Side-chain replacements in a minibinder against a DUF2188 protein

The starting design was a helical minibinder of 72 residues that laid its second and third helices across the β-strands of its target, a DUF2188 domain-containing protein from Alphaproteobacteria. All structures and binding outcomes described here were computed, and none came from an experiment.

Target sequence: MAGVQYFVTRHKGQWMVALNCEYSGPYATEEEAIRVAVDAAYKEGNAGRDAQVLVQGHDHRFRNEWTYGRDPYPPPNRARAEG

Starting binder sequence: QNELDGMSAKELREKLQSYAKMVRKMGDTELLNAFNSLLSLVQDMDEDDPEERKDIIGFAKYAIKQFEKAQQ

Here is the predicted structure of the unmutated complex.
Amino acid sequence: MAGVQYFVTRHKGQWMVALNCEYSGPYATEEEAIRVAVDAAYKEGNAGRDAQVLVQGHDHRFRNEWTYGRDPYPPPNRARAEG
Amino acid sequence: QNELDGMSAKELREKLQSYAKMVRKMGDTELLNAFNSLLSLVQDMDEDDPEERKDIIGFAKYAIKQFEKAQQ
Repeated sequence: MAGVQYFVTRHKGQWMVALNCEYSGPYATEEEAIRVAVDAAYKEGNAGRDAQVLVQGHDHRFRNEWTYGRDPYPPPNRARAEG
Repeated sequence: QNELDGMSAKELREKLQSYAKMVRKMGDTELLNAFNSLLSLVQDMDEDDPEERKDIIGFAKYAIKQFEKAQQ
């Protein structure tokens, strides 16, 4: 079964989520963009596809931030106690 | 060798389009997704912004690395 990858990257100082020929945004924070990407990947995973969220760091390399079936949904909040 | 570092936006777009055509013939939709995402970003690249250029080059290196893995 083919997988999907959501790429979270910066563009013109703001965060974007890219999939294929489209992208969404801008988002003011990395966290906001990651949540958007994870929500989309979760839907794809529930539909039976492998789904991943990859985030571009300041070293310009991608890290695997979230993988359907491996990581919890919703993803744990990093350090903010806000619901 | 980092031949990508010296490319203009147009040269990079052409190279990535060539990869996307090869990947499409391979039928690898996941890898095609990566190259298509890249092409969307390169189309709007500001060549005067070195951080944006580095991000796009980093993404291109990622996609090409995945292409090399797919050929194993």

On binder helix 2, Glu30 and Asn33 hydrogen-bonded to target Gln5, while Asn36, Ser37 and Ser40 held the target loop at Asn20 and Cys21. On helix 3, Phe59 and Tyr62 covered the target's Phe7 and Phe62, and Glu52, Lys54 and Asp55 met a polar area formed by its His11, Gln56 and His60. Each variant was made from, and compared with, the best design at that point, called the parent.

The first variant carried Asp55Tyr in helix 3, where the aspartate had hydrogen-bonded to target His60 and rested against Gln56. The replacement was predicted to be helpful and was kept. The tyrosine retained a backbone hydrogen bond to target Gln56, lay against Arg10, Gln56 and His60, and hydrogen-bonded to His58. Its broad ring probably covered these polar side chains better than a short carboxylate could.

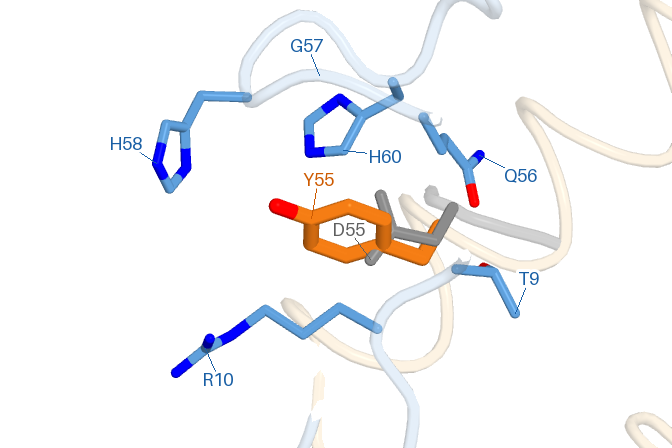
Asp55Tyr near target Arg10, Gln56, His58 and His60, with the old side chain in gray, the new one in orange and target residues in blue. In every panel, a dashed line is a polar contact in that particular model; the text counts only contacts that most of the models share.

Ser40Leu and Leu41Phe came together in helix 2. Both old residues had touched target Tyr23, and the leucine also reached His11. The pair was expected to help, and this variant became the parent. Leu40 spread over target Cys21, Glu22 and Tyr23, while Phe41 settled among Thr9, His11, Met16 and Ala18. The larger hydrophobic side chains likely buried more of this partly nonpolar surface, although their separate shares were unknown.

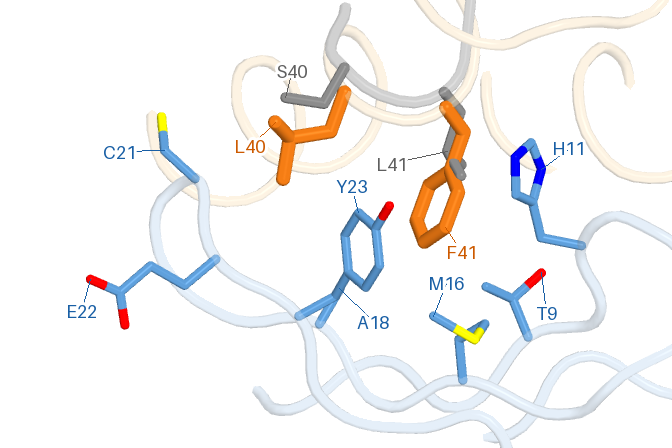
Ser40Leu and Leu41Phe with target Thr9, His11, Met16, Ala18, Cys21, Glu22 and Tyr23.

Near the start of helix 2, Thr29Ser was combined with Glu30Asp. The threonine had no lasting contact with the target, whereas the glutamate lay against target Gly3 and hydrogen-bonded to its backbone. This variant was predicted to be harmful and was dropped. Asp30 kept that bond and also touched target Ala2, and Ser29 stayed free, so the contacts did not explain the result.

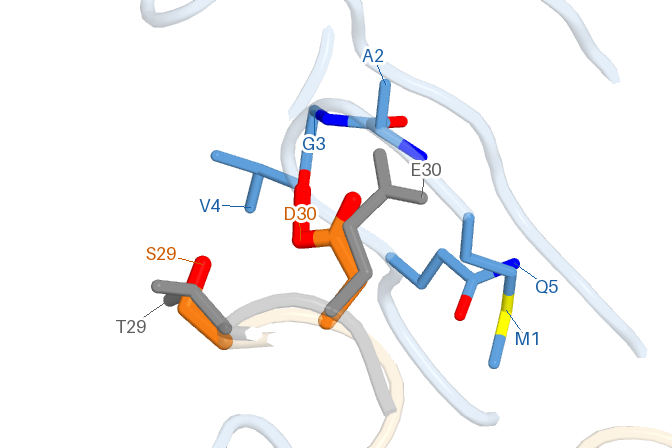
Thr29Ser and Glu30Asp beside target residues Met1 to Gln5.

Glu3Asp changed a binder loop residue away from the interface, and the accompanying Phe41Ile removed the ring that sat among target Thr9, His11, Met16 and Ala18. Together they were expected to hurt, so the parent stayed. Asp3 made no steady contact, and Ile41 reached only His11. The smaller, β-branched isoleucine probably could not span the patch that phenylalanine had covered.

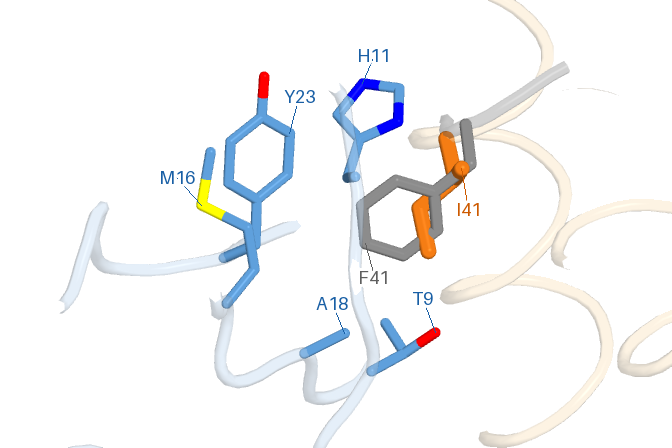
Phe41Ile with target Thr9, His11, Met16, Ala18 and Tyr23.

Glu30Asp was then made alone, shortening the side chain that bonded to the backbone of target Gly3. It was predicted to be harmful and was not adopted. Asp30 still touched Gly3 but lacked the hydrogen bond. Shorter reach may have mattered, but the bond could not be the whole explanation, since the earlier Asp30 variant had kept it and also fared worse.

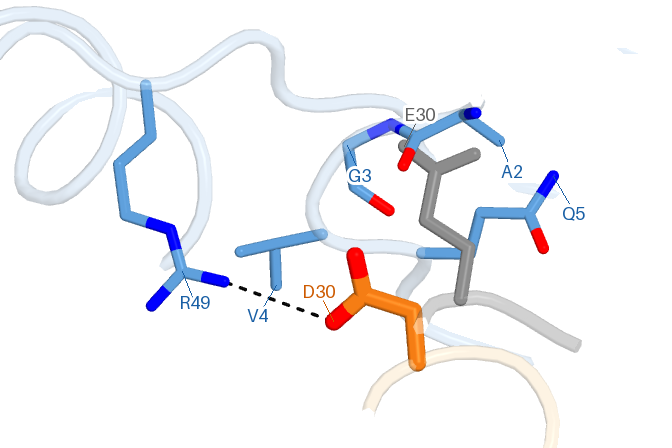
Glu30Asp with target Ala2, Gly3, Val4, Gln5 and Arg49.

Another variant combined Ser37Leu, Met45Gln and Tyr55Asp. In the parent, Ser37 only grazed target Phe7 and Ala18 to Asn20, the loop residue Met45 brushed His11, and Tyr55 covered Arg10, Gln56 and His60. The combination was expected to hurt and was set aside. Leu37 met target Met16, Ala18 and Tyr23, Gln45 had no steady partner, and Asp55 formed a salt bridge with Arg10. The binder shifted, however, and its Asn33 lost hydrogen bonds to the backbone of target Gln5 and Asn20. Crowding at position 37, loss of the tyrosine ring, or both may have outweighed the new contacts.

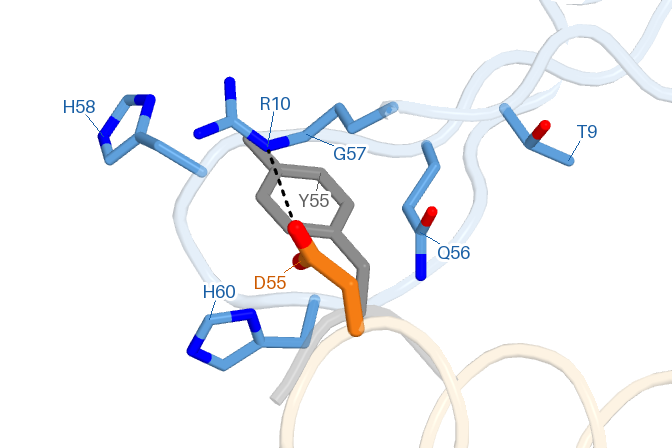
Tyr55Asp with target Arg10, Gln56, His58 and His60.

Glu30Asp, Ser37Val and Glu52Gln altered, respectively, the binder's hydrogen-bond partner for target Gly3, the small residue near Ala18, and a helix 3 residue bonded to His11. Predicted to be harmful, this variant was discarded. Asp30 only skimmed the target, Val37 leaned on Ala18, and Gln52 kept the His11 bond while reaching Lys12. Binder Asn33 again lost its bonds to the target backbone. Extra bulk at position 37 may have disturbed the seating of helix 2, though Glu30Asp could also have accounted for the decline.

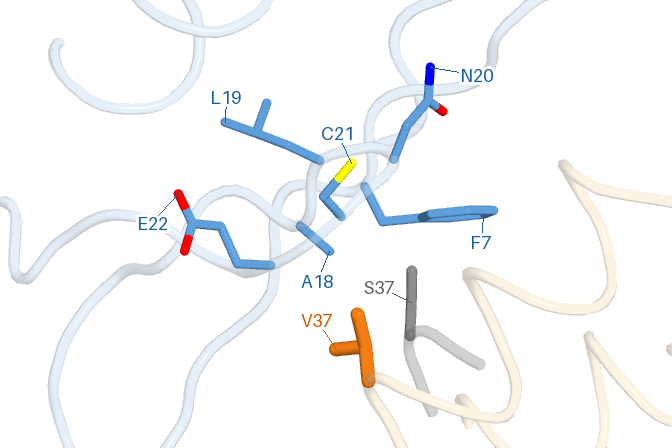
Ser37Val with target Phe7 and Ala18 to Glu22.

Leu32Ile changed a helix 2 residue that had no stable contact with the target. It was predicted to be harmless but brought no gain, and the parent was retained. Ile32 merely brushed target Asn20, consistent with a similar side chain at the margin of the interface.

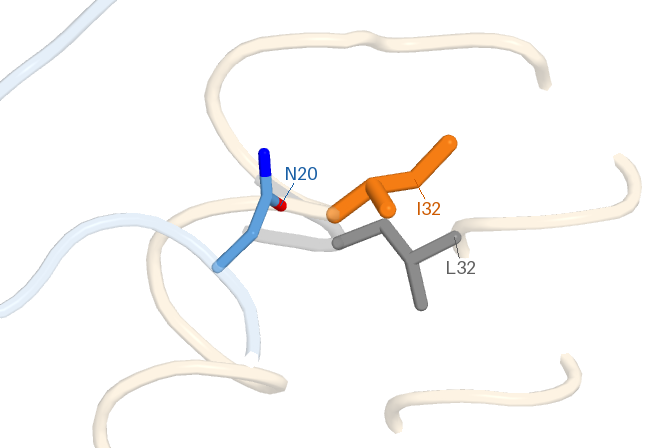
Leu32Ile near target Asn20.

Glu30Asp was next joined by Val42Ala and Glu52Asp. Glu30 had bonded to target Gly3 and Glu52 to His11, while Val42 in helix 2 had no regular target partner. This set was expected to help, and all three replacements passed into the new parent. Asp52 kept the His11 bond, lay against target Lys12 and hydrogen-bonded to its backbone. Asp30 made only glancing contact, and Ala42 stayed off the interface. The shorter acid at position 52 plausibly fitted the Lys12 loop better, but it was not tested alone. Given its earlier showing, Asp30 may simply have been carried along.

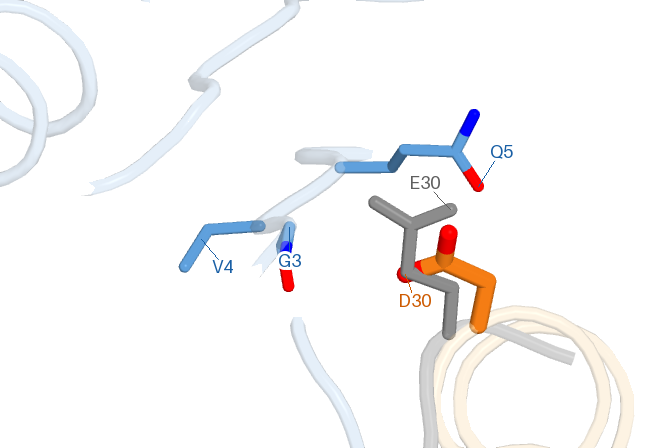
Glu30Asp with target Gly3, Val4 and Gln5.

Asn36Glu and Asp46Thr replaced a helix 2 residue resting on target Asn20 and Cys21 and a loop residue touching Lys12. The pair was predicted to be very harmful and was rejected. Glu36 touched only Cys21, Thr46 lost Lys12, and binder Asn33 lost its bonds to the target backbone. A new salt bridge from binder Asp30 to target Arg49 did not compensate. The longer, charged glutamate may have fitted the Asn20 loop poorly, and removing an acid beside Lys12 may have added to the cost.

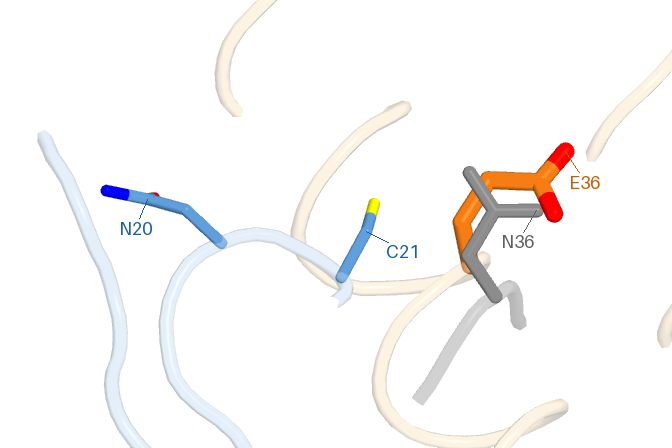
Asn36Glu with target Asn20 and Cys21.

Phe41Leu, Tyr55Asp and Phe59Met exchanged the rings that lay, respectively, on the target's Met16 patch, on its Arg10, Gln56 and His60, and on its Phe7 and Phe62. This variant was expected to hurt greatly and went no further. It could not be placed reliably on the target, so no new contacts could be assigned. The aromatic side chains probably anchored the binder, although their individual roles could not be separated.

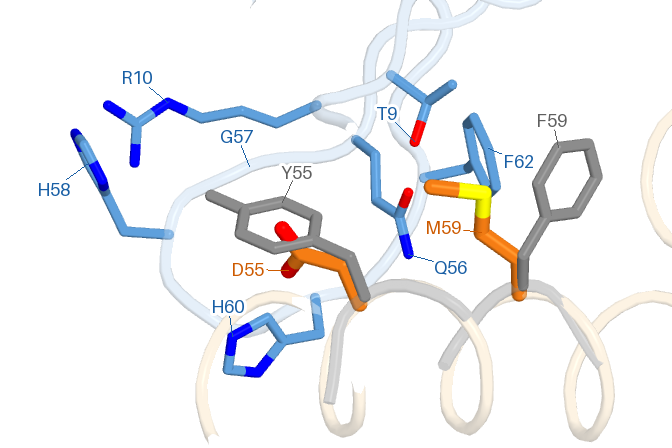
Tyr55Asp and Phe59Met, with the variant laid onto the parent's pose, near target Arg10, Gln56, His60 and Phe62.

Thr29Ser was made by itself, at a position still without a steady target contact. The replacement was predicted to be harmless, with no advantage over the parent, which stayed. Ser29 just grazed target Ala2, suggesting that the threonine's methyl group mattered little.

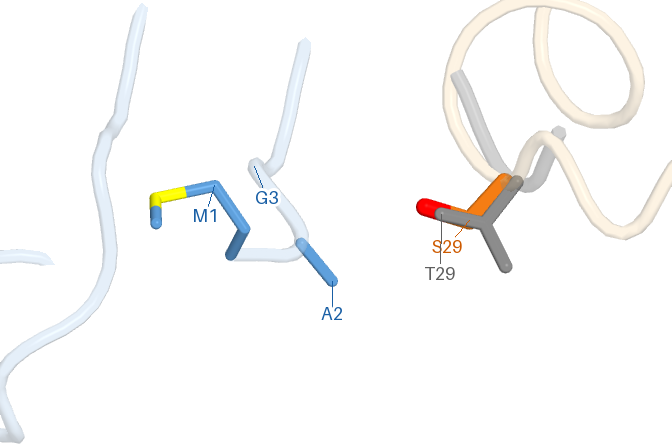
Thr29Ser with target Met1, Ala2 and Gly3.

Leu40Met replaced the leucine lying across target Cys21, Glu22 and Tyr23. It was expected neither to help nor to hurt, and leucine was retained. Methionine covered the same residues, so this surface appeared to accept either sizeable hydrophobic side chain.

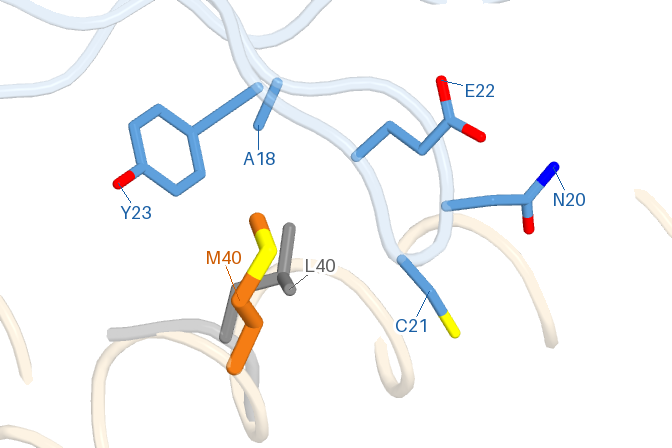
Leu40Met with target Ala18 and Asn20 to Tyr23.

Asp30Val and Leu40Ala changed both the acid that skimmed target Gly3 to Gln5 and the leucine over Cys21 to Tyr23. The variant was predicted to be strongly harmful and was not kept. Val30 rested on target Ala2 and Gly3, but Ala40 scarcely reached Cys21 and Tyr23. Binder Ser37 and Leu38 gained contact with target Phe7, while Asn33 lost its bonds to the target backbone. Removing bulk at position 40 likely unseated part of helix 2, though the valine may have contributed.

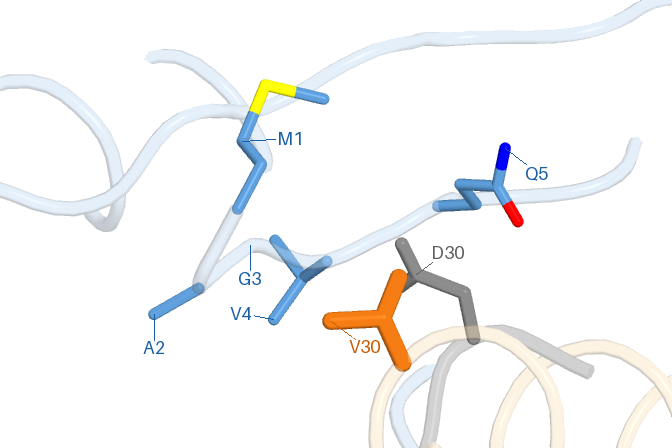
Asp30Val beside target residues Met1 to Gln5.

Gln43Lys put a positive charge near the end of helix 2, where the glutamine had no lasting target contact. It was predicted to be harmless and left the parent in place. Lys43 likewise found no partner on the target, which probably explained the lack of effect.

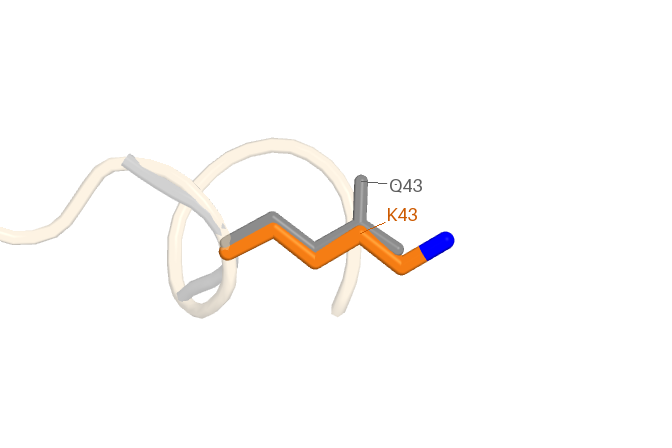
Gln43Lys, with no target residue close enough to be drawn.

Val23Ala trimmed a helix 1 residue that lay away from the target. Expected to make little difference, it was not carried forward. Ala23 also stayed clear of the interface, and small contact changes elsewhere apparently had no net effect.

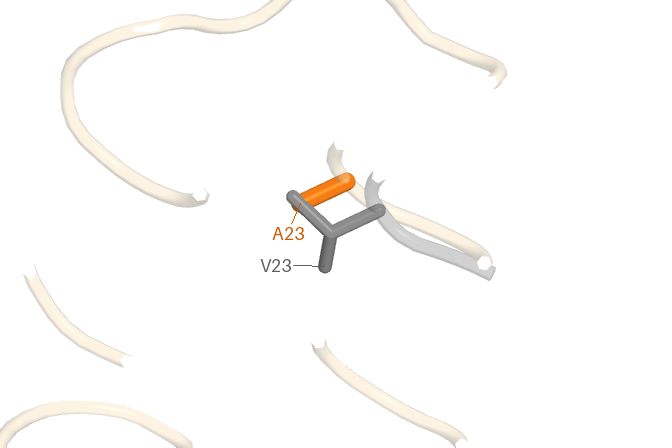
Val23Ala, with no target residue within drawing distance.

The best design overall therefore carried Glu30Asp, Ser40Leu, Leu41Phe, Val42Ala, Glu52Asp and Asp55Tyr. It was predicted to bind far better than the starting design, and its interface was modelled with confidence.

Final binder sequence: QNELDGMSAKELREKLQSYAKMVRKMGDTDLLNAFNSLLLFAQDMDEDDPEDRKYIIGFAKYAIKQFEKAQQ

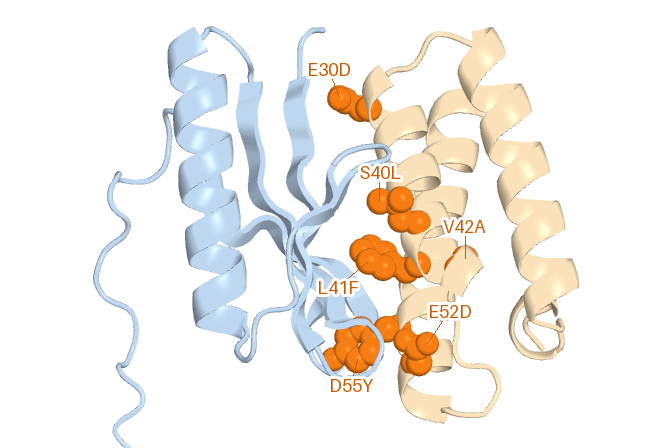
The whole final complex, with the target in pale blue, the binder in pale orange and side chains that differ from the start as orange spheres.

Against this target, the predictions favored large side chains spread over both contacting helices. These were an aromatic ring at binder position 41 for target Thr9, His11, Met16 and Ala18, tyrosine at 55 for Arg10, Gln56 and His60, and leucine or methionine at 40 for Cys21 to Tyr23. Binder Phe59 and Tyr62 covered the target's Phe7 and Phe62, though neither was tested alone. Around these, the favored design used short polar residues: Asn33, Asn36 and Ser37 at the target's Asn20 loop, and Asp44, Asp46 and Asp52 around its His11 and Lys12.

The predictions disfavored variants that removed the rings, cut position 40 to alanine, or enlarged position 36 or 37, although each of these changes came with others. Every variant seen to lose the bonds from binder Asn33 to the target backbone fared worse. Shortening binder Glu30 was unfavorable by itself, while the single replacements at positions 23, 29, 32 and 43 offered no predicted gain.